# An antibody Fv modelled against a bacterial DeoR family regulator

The binder covered a surface of helices, strands and loops on a bacterial DeoR family transcriptional regulator, where acidic and basic side chains lay among hydrophobic patches. The heavy chain faced one helix and the loop and strand following it, while the light chain spread over the neighbouring segments. All structures and binding outcomes described here were computed, and none was measured in an experiment.

Target sequence: MRENRSCVGEAAATLLRGLMIDQAFISASSWSVRGISTPAEDKVTVKRAVASASRQKILVCDATKYGQVATWLALPLAEFNQIVTDDGLPESAIRALAKVDISLLMAKK

Starting Fv: VH: QVQLQQSGAELVRPGTSVKVSCKASGYTVKYSNIEWIKQRPGQGLEWIGVIYFYDGDTNYNEKFRVKATLTADKSSSTAYMQLSSLTSDDSAVYFCARLREGYWGQGTLVTVSA VL: DIVMTQAAPSVPVTPGESVSISCRSSKSVRREYGSDYLFWFLQRPGQSPQVLIYRARFRQSGVPDRFSGSGSGTAFTLRISRVEAEDVGVYYCMQSLEYPLTFGSGTRLEIK

Modelled complex:
């Protein structure tokens, strides 16, 4: 990884902090009832900046990535207003997510 | 349109029980919850607890753990709160709500009178 | 339990003036890497409460921009600029960080 990636990530985050965003769609490579995580540290800063600037936050995530944990916790799940995923969640995941008080939309594949 | 429709006012005697209902509509109720709030006349708001439609699980404010029993019927999208061993201190308006989303029922007045 | 304190039980106001309502929590309501989990509600006479502000600073849809929230951690302020007659009611803060959810005691806004 080039050293310039962390500089670019921080520059993008700084620009985002100056904005007021009505609705943000935030992706996740790893997610659970505790939050979203990523193996890429530079993505954490940008995701947090987008979340901080956004009135409404929608998590868009792959059901197959549920229950996975990566190195860097980016955002707690309670930050999101809605979760949009596919219909591949196991019953135990649906049960756990029903207790987080977040709108859950499961689209068919 | 999210709507929470509560049952009508109740006039009841001390020492009895009362059951208040809250019918939810306008969204996917199966994965949601209902919270209950007490407001005595001229007084502030007290959170009683929450019930989850999916599995019937609950979390209570310890102050109300003996007084209130929360149940739900996901087939009818209706949550219930039963208040037991009623005293005059239980006279209040009781709201059901989805607090974080800002949806409130109209309130149910419970009056406990000898 | 997180105690929410609204020190002023009432504030009088002249229509057209601005007012601030304060709320403090006994413990930070800010989640690590997250927002301040604080709501402001208005309850008008004879009505159910309505959300004005969520996560300390964001206005609920349909709320006029003369309502604003500020503060962080343990101290929060609701500001109402150019107060109108329909703003009369009781204002409550509430923390949503942890159970039990807890409200402040309320601050009644009264027209002089």
């Amino acid at each position: 990884m080039r050293e310039n990636r962390s500089c670019v990530g921080e520059a993008a985050a700084t620009l985002l902090r100056g904005l007021m965003i009505d609705q943000a769609f935030i992706s996740a490579s790893s997610w659970s009832v505790r939050g979203i995580s990523t193996p890429a540290e530079d993505k954490v800063t940008v995701k947090r900046a987008v979340a901080s600037a956004s009135r409404q936050k929608i998590l868009v995530c792959d059901a197959t990535k549920y229950g996975q944990v990566a190195t860097w916790l980016a955002l707690p799940l309670a930050e999101f207003n809605q979760i949009v995923t596919d219909d591949g969640l196991p019953e135990s995941a649906i049960r756990a997510l029903a207790k987080v008080d977040i709108s859950l939309l499961m689209a068919k594949k | 349109q999210v709507q929470l429709q509560q049952s009508g006012a109740e006039l009841v005697r001390p020492g009895t029980s009362v059951k208040v209902s809250c019918k939810a509509s306008g969204y996917t109720v199966k994965y949601s919850n209902i919270e209950w709030i007490k407001q005595r006349p001229g007084q502030g708001l007290e959170w009683i607890g929450v019930i989850y439609f999916y599995d019937g699980d609950t979390n209570y404010n310890e102050k109300f753990r003996v007084k209130a029993t929360l149940t739900a019927d996901k087939s009818s999208s209706t949550a219930y709160m039963q208040l037991s061993s009623l005293t005059s201190d239980d006279s209040a308006v009781y709201f059901c709500a989805r607090l974080r989303e800002g949806y409130w029922g109209q309130g149910t007045l419970v009056t406990v009178s000898a | 339990d997180i105690v929410m304190t609204q020190a002023a039980p009432s504030v009088p106001v002249t229509p057209g003036e601005s007012v601030s309502i304060s709320c403090r929590s006994s413990k930070s309501v800010r989640r690590e890497y997250g927002s301040d989990y604080l709501f402001w509600f208005l309850q008008r006479p004879g009505q159910s409460p309505q959300v004005l502000i969520y996560r300390a600073r964001f206005r609920q849809s349909g709320v006029p921009d003369r309502f604003s929230g500020s503060g962080s951690g343990t101290a929060f302020t609701l500001r109402i600029s150019r107060v109108e007659a329909e703003d009369v009611g009781v204002y409550y803060c509430m923390q949503s960080l942890e159970y039990p959810l807890t409200f402040g005691s309320g601050t009644r806004l009264e027209i002089k």

Residues are numbered sequentially along each chain, not by an antibody numbering scheme. Each step made one or more replacements in the parent sequence, meaning the best design up to that point, and was compared with it.

## The heavy-chain CDR-H1 and CDR-H2 loops

Step 1 combined heavy-chain Tyr31 to Phe with heavy-chain Tyr54 to Arg, and the variant ranked worse. In the parent, Tyr31 of CDR-H1 had rested on target Ile94 and Met106. Tyr54 of CDR-H2 had hydrogen-bonded to target Glu91 and lain against Glu91, Ile94 and Arg95. The variant could not be placed reliably, so its contacts were unknown. Arginine may have been a poor substitute for a ring beside target Arg95, but neither replacement could be blamed individually.

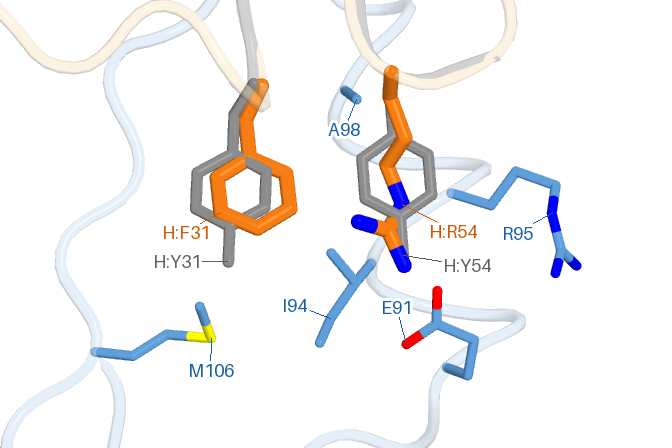
Heavy-chain Tyr31 to Phe and Tyr54 to Arg, laid onto the parent's pose with target Glu91, Ile94, Arg95, Ala98 and Met106, with old side chains in gray, new ones in orange and target residues in blue. Throughout, dashed lines are the polar contacts of just the one model drawn; the text follows the consensus of the predictions, so the two can differ.

In step 2, heavy-chain Asp57 to Thr was predicted to impair binding. This CDR-H2 aspartate had lain against target Lys99 and formed a salt bridge with it. No dependable pose emerged for the variant, but threonine is neutral, and the loss of that charge pairing was the likely cost.

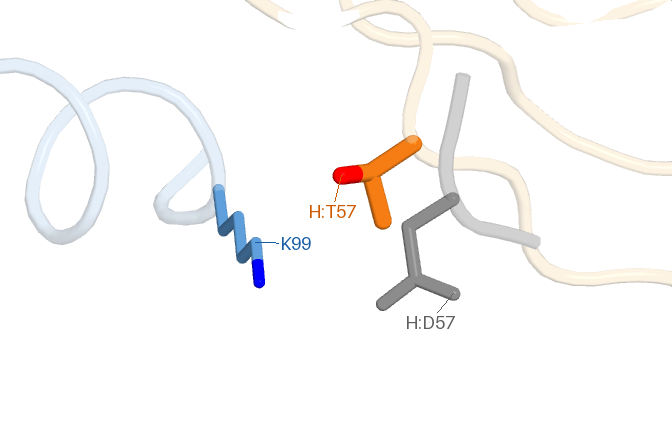
Heavy-chain Asp57 to Thr, with target Lys99.

## Light-chain CDR-L1 around target Pro76 and Glu79

Light-chain Tyr37 to Phe, in step 3, gave a poorer predicted binder. The tyrosine had touched target Ala78 and Glu79 and hydrogen-bonded to both the backbone and side chain of Glu79. The variant's position on the target was uncertain. Because phenylalanine lacks only the hydroxyl, the result suggested that this site needed a hydrogen-bonding group.

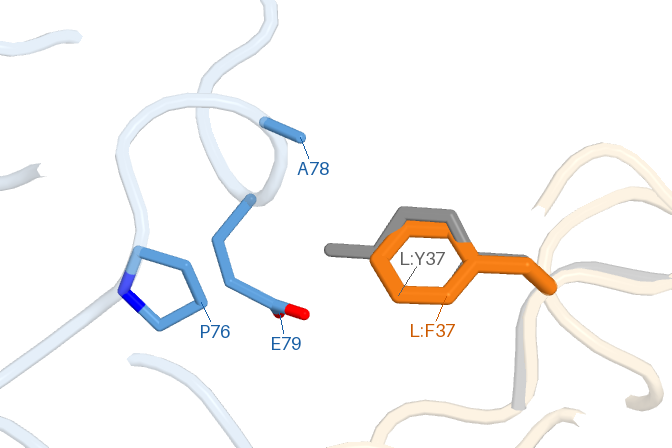
Light-chain Tyr37 to Phe, laid onto the parent's pose with target Pro76, Ala78 and Glu79.

Step 4, light-chain Arg31 to Leu, increased predicted affinity. Both side chains rested on target Pro76, whose nonpolar ring probably suited leucine better than a long, charged arginine with no salt-bridge partner. In CDR-L2, light-chain Arg55 also exchanged its hydrogen bond to the backbone of target Arg55 for one to the backbone of Ala78, and came into contact with Glu79. The variant became the parent sequence.

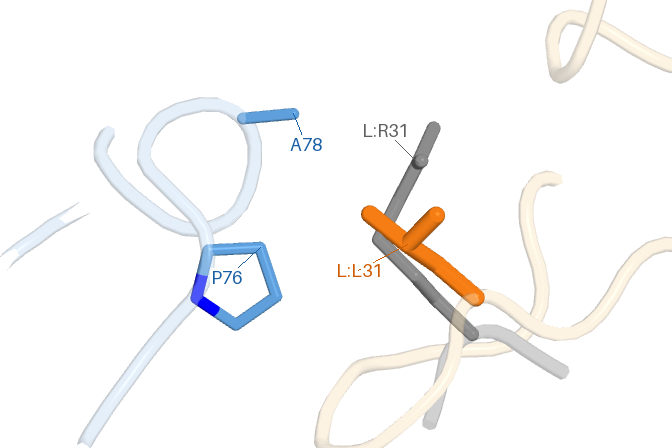
Light-chain Arg31 to Leu, with target Pro76 and Ala78.

## CDR-H1 at target Ile94 and Met106

With heavy-chain Tyr31 to Ile in step 5, the Fv was less likely to bind, by the model. Tyrosine had covered target Ile94 and Met106, whereas isoleucine made no consistent contact. Heavy-chain Tyr54 also stopped lying against Glu91, and a new salt bridge from heavy-chain Arg98 to target Asp101 did not compensate. Isoleucine, though hydrophobic, was apparently too short to reach the patch.

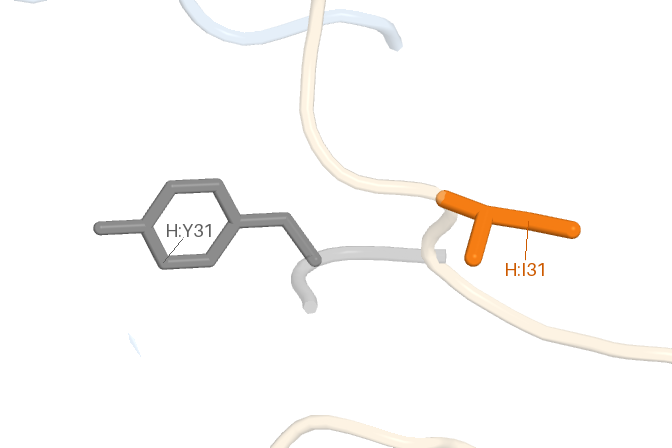
Heavy-chain Tyr31 to Ile, with the parent laid onto the variant's pose and no target residue near enough to draw.

## CDR-L1 at target Glu79

Predicted affinity fell sharply in step 6, with light-chain Ser35 to Thr. The serine had hydrogen-bonded to target Glu79 through its backbone and side chain, and the variant gave no trustworthy pose. Threonine keeps the hydroxyl, so its extra methyl group may have crowded the site or disturbed the loop geometry those bonds required.

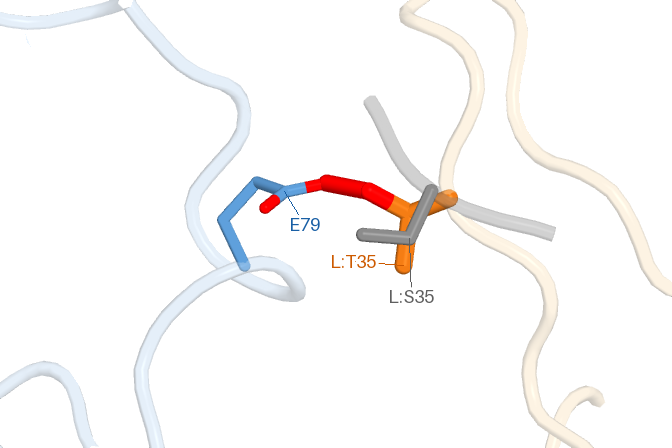
Light-chain Ser35 to Thr, with target Glu79.

## CDR-H2 at target Arg95 and Lys99

Step 7 paired heavy-chain Tyr52 to Trp with heavy-chain Asp55 to Glu and ranked worse. Tryptophan kept the tyrosine's contact with target Lys99 and added a hydrogen bond to the backbone of Ala98. The longer glutamate gave up the aspartate's salt bridge with Lys99 and instead lay against Arg95, pairing with its charge. That exchange may have been unfavourable, but the effects of the replacements could not be separated.

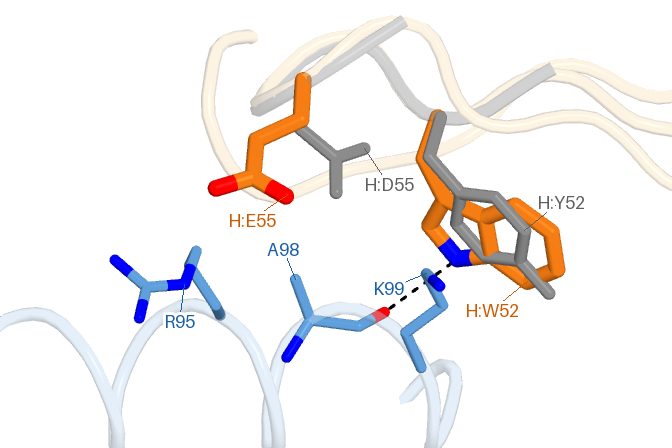
Heavy-chain Tyr52 to Trp and Asp55 to Glu, with target Arg95, Ala98 and Lys99.

## CDR-L1 along target Pro76 to Glu79

Light-chain Gly34 to Arg made a much poorer predicted binder in step 8. The glycine had only grazed target Pro76 and Glu79, and the model could not settle on a placement for the variant. Although arginine might have paired with Glu79, the result suggested that this part of the loop needed glycine's small size or backbone freedom.

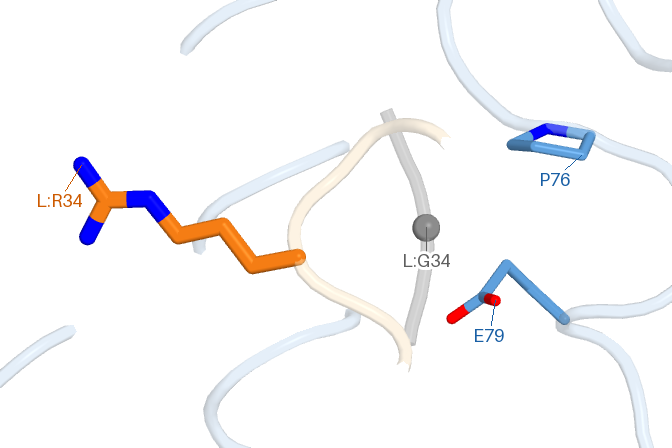
Light-chain Gly34 to Arg, laid onto the parent's pose with target Pro76 and Glu79.

In step 9, light-chain Leu31 to Val left predicted binding essentially unchanged. Valine sat on target Pro76 as leucine had, although light-chain Tyr37 lost its hydrogen bond to the backbone of Ala78. Either aliphatic side chain seemed adequate against the proline, and the parent kept leucine.

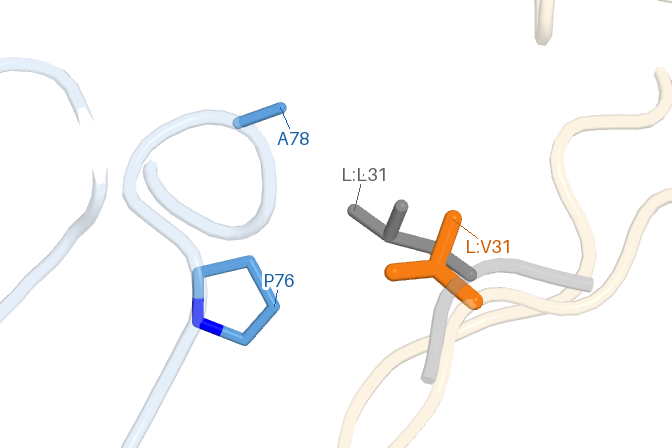
Light-chain Leu31 to Val, with target Pro76 and Ala78.

Step 10, light-chain Tyr37 to Gln, also ranked about level with the parent. Glutamine lost the ring's contact with target Ala78 and the hydrogen bonds to the backbone of Ala78 and Glu79, but still bonded to the Glu79 side chain. Together with the phenylalanine result, this implied that donating a hydrogen bond to Glu79 mattered more than being aromatic. Tyrosine was retained.

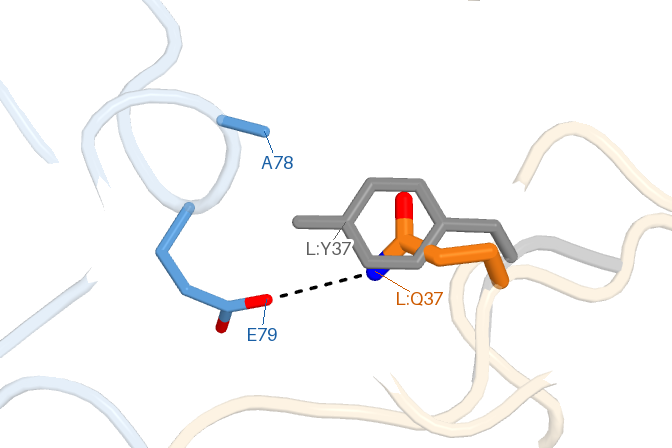
Light-chain Tyr37 to Gln, with target Ala78 and Glu79.

## The light-chain CDR-L2 and CDR-L3 loops

Step 11 introduced light-chain Phe58 to Trp and light-chain Ser96 to Asp, which together were predicted to improve binding. In CDR-L2, phenylalanine had rested only on target Arg55, while the larger indole spread across Met20, Ala53, Ser54 and Arg55. Position 96 in CDR-L3 had no lasting target contact as either residue. Light-chain Arg55 was no longer close to the like charge of target Lys57, although it lost contact with Glu79, and light-chain Tyr37 lost its bond to the Glu79 backbone. The broader tryptophan contact was a plausible source of the gain, but it was not tested alone. Both replacements were carried forward.

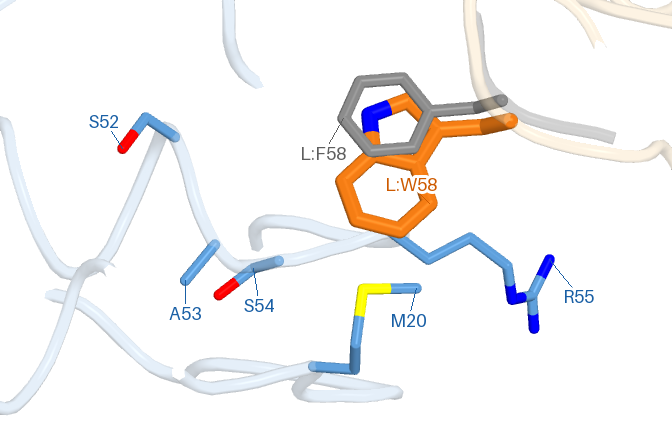
Light-chain Phe58 to Trp, with target Met20, Ser52, Ala53, Ser54 and Arg55.

## The tip of CDR-L1

Light-chain Gly34 to Leu decreased predicted affinity in step 12. Leucine pressed against target Arg48, Pro76 and Glu79, much more surface than glycine had reached. However, light-chain Ser35 lost its backbone hydrogen bond to Glu79, and light-chain Tyr33 left Arg48. Light-chain Arg55 regained contact with Glu79 but again approached target Lys57. The added bulk seemed to come at the expense of the neighbouring residues' interactions.

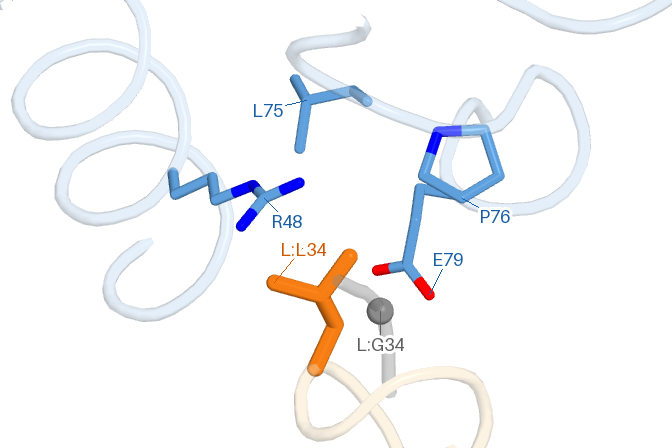
Light-chain Gly34 to Leu, with target Arg48, Leu75, Pro76 and Glu79.

Step 13, light-chain Glu32 to Leu, made little difference to the ranking. Each side chain merely brushed target Pro76, which probably explained why exchanging a charge for a hydrophobic group mattered so little. The parent kept glutamate.

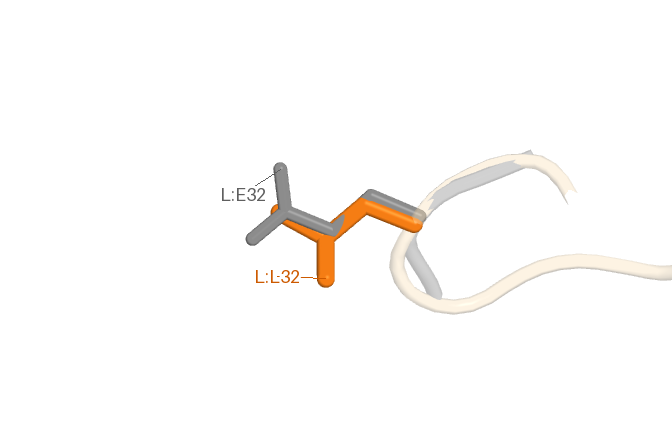
Light-chain Glu32 to Leu, with no target residue near enough to draw.

## The light-chain framework beside CDR-L2

After light-chain Tyr54 to Leu in step 14, the Fv was more likely to bind, by the model. This framework tyrosine had hydrogen-bonded to target Gln56 and the backbone of target Arg55, whereas leucine made no persistent contact, so the local change did not explain the gain. Elsewhere, light-chain Arg55 formed a salt bridge with target Glu79, and heavy-chain Tyr31 reached target Leu104. Removing the ring may have let the Fv settle differently. The variant became the parent sequence.

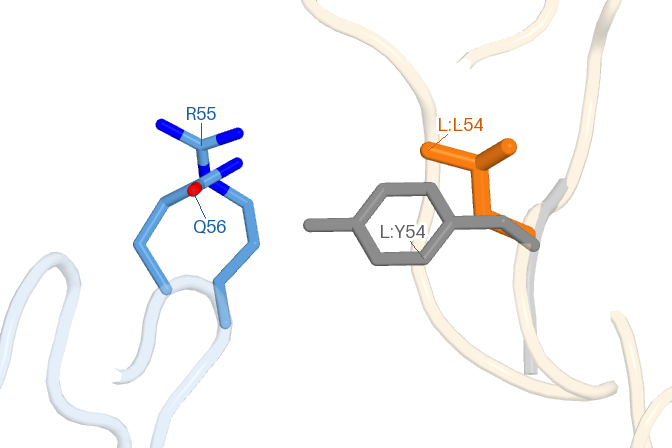
Light-chain Tyr54 to Leu, with target Arg55 and Gln56.

## Loop contacts across both chains

Step 15 repeated light-chain Gly34 to Leu in the new parent, and it again ranked worse. Leucine once more met target Arg48, Pro76 and Glu79, and light-chain Ser35 lost its backbone bond to Glu79. Light-chain Arg55 gained a hydrogen bond to the Glu79 backbone but drew near target Lys57. The recurrence supported the inference that a bulky residue here disturbed the hold on Glu79.

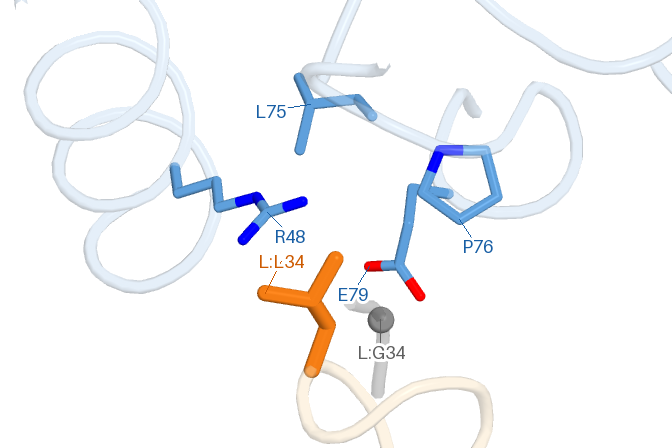
Light-chain Gly34 to Leu, with target Arg48, Leu75, Pro76 and Glu79.

In step 16, heavy-chain Asp55 to Leu together with light-chain Gly34 to Leu was predicted to impair binding severely. The aspartate had by then formed salt bridges with target Arg95 and Lys99, while its replacement only leaned on Arg95. Heavy-chain Tyr52 gained a hydrogen bond to the Lys99 backbone. Light-chain Leu34 extended its contacts to target Leu75, with the same loss at light-chain Ser35 and the same approach of light-chain Arg55 to target Lys57. Since Leu34 alone had cost less in this parent, removing the heavy-chain charge probably deepened the decline.

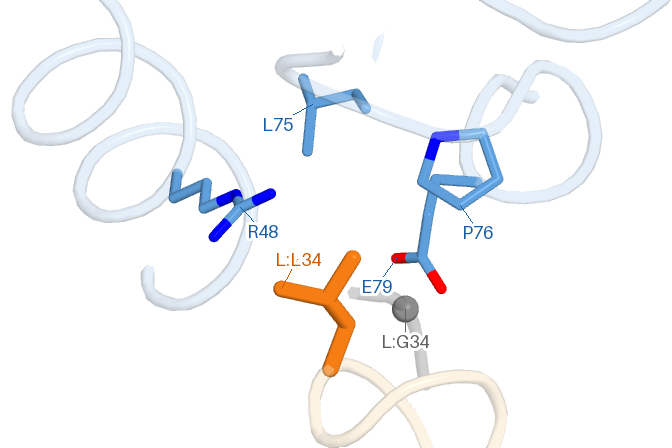
Light-chain Gly34 to Leu, with target Arg48, Leu75, Pro76 and Glu79.

Step 17 combined light-chain Tyr33 to Gly with light-chain Trp58 to Phe and yielded a poorer predicted binder. Tyr33 had lain on target Arg48 and Pro76, which glycine scarcely reached. Phenylalanine kept target Ser54 and Arg55 but lost Met20 and Ala53. Light-chain Arg57 gained a hydrogen bond to target Ser52, while light-chain Arg55 again neared target Lys57. Both replacements reduced aromatic coverage, and either or both could have been responsible.

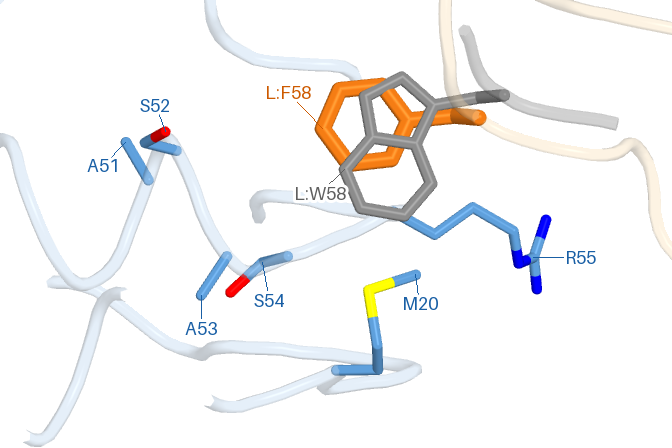
Light-chain Trp58 to Phe, with target Met20, Ala51, Ser52, Ala53, Ser54 and Arg55.

Heavy-chain Asn33 to Gln, in step 18, had no appreciable effect on predicted affinity. The CDR-H1 asparagine had hydrogen-bonded to target Asp101, whereas glutamine simply rested against it, and heavy-chain Asp55 came to lie against Arg95. That hydrogen bond therefore appeared replaceable, and asparagine was retained.

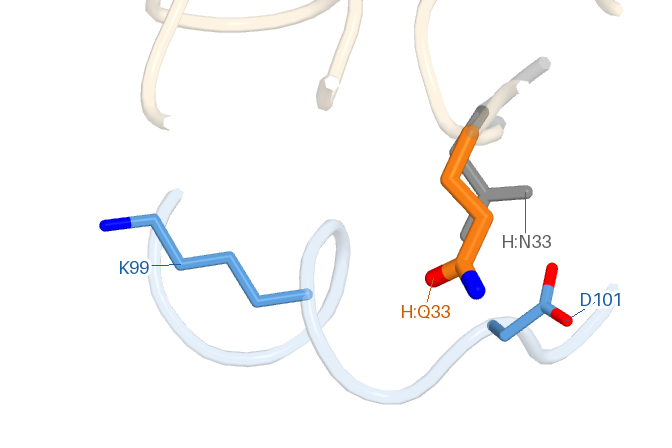
Heavy-chain Asn33 to Gln, with target Lys99 and Asp101.

## The resulting interface

The best design came from step 14 and ranked far better than the starting Fv, although its interface was modelled with only moderate confidence. It carried light-chain Arg31 to Leu, Tyr54 to Leu, Phe58 to Trp and Ser96 to Asp, with the heavy chain unchanged.

Final Fv: VH: QVQLQQSGAELVRPGTSVKVSCKASGYTVKYSNIEWIKQRPGQGLEWIGVIYFYDGDTNYNEKFRVKATLTADKSSSTAYMQLSSLTSDDSAVYFCARLREGYWGQGTLVTVSA VL: DIVMTQAAPSVPVTPGESVSISCRSSKSVRLEYGSDYLFWFLQRPGQSPQVLILRARWRQSGVPDRFSGSGSGTAFTLRISRVEAEDVGVYYCMQDLEYPLTFGSGTRLEIK

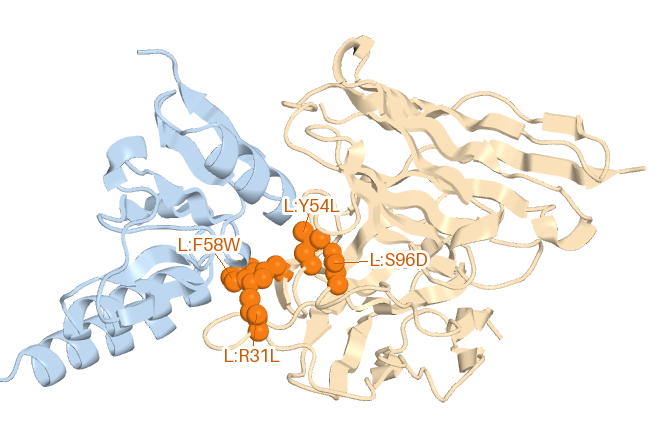
The whole final complex, with the target in pale blue, the binder in pale orange and side chains that differ from the start as orange spheres.

On the heavy chain, the predictions favoured aspartates at positions 55 and 57 facing target Arg95 and Lys99, and a long aromatic side chain at 31 over Ile94, Leu104 and Met106. Tyrosines at 52 and 54 lay along the same helix, though neither was tested alone.

On the light chain, they favoured hydrogen-bond donors around target Glu79: serine at 35, tyrosine or glutamine at 37, and the untested Arg55, which supplied a salt bridge. Leucine or valine at 31 suited target Pro76, and leucine was preferred to tyrosine at framework position 54. Broad rings at 33 and 58, covering target Arg48 and the patch around Met20 and Ala53, were supported only by paired replacements.

The changes to avoid, by these predictions, were neutralizing the CDR-H2 aspartates, shortening heavy-chain Tyr31, removing the donor at light-chain 37, branching light-chain Ser35, and putting a bulky side chain in place of light-chain Gly34, even where it touched more of the target.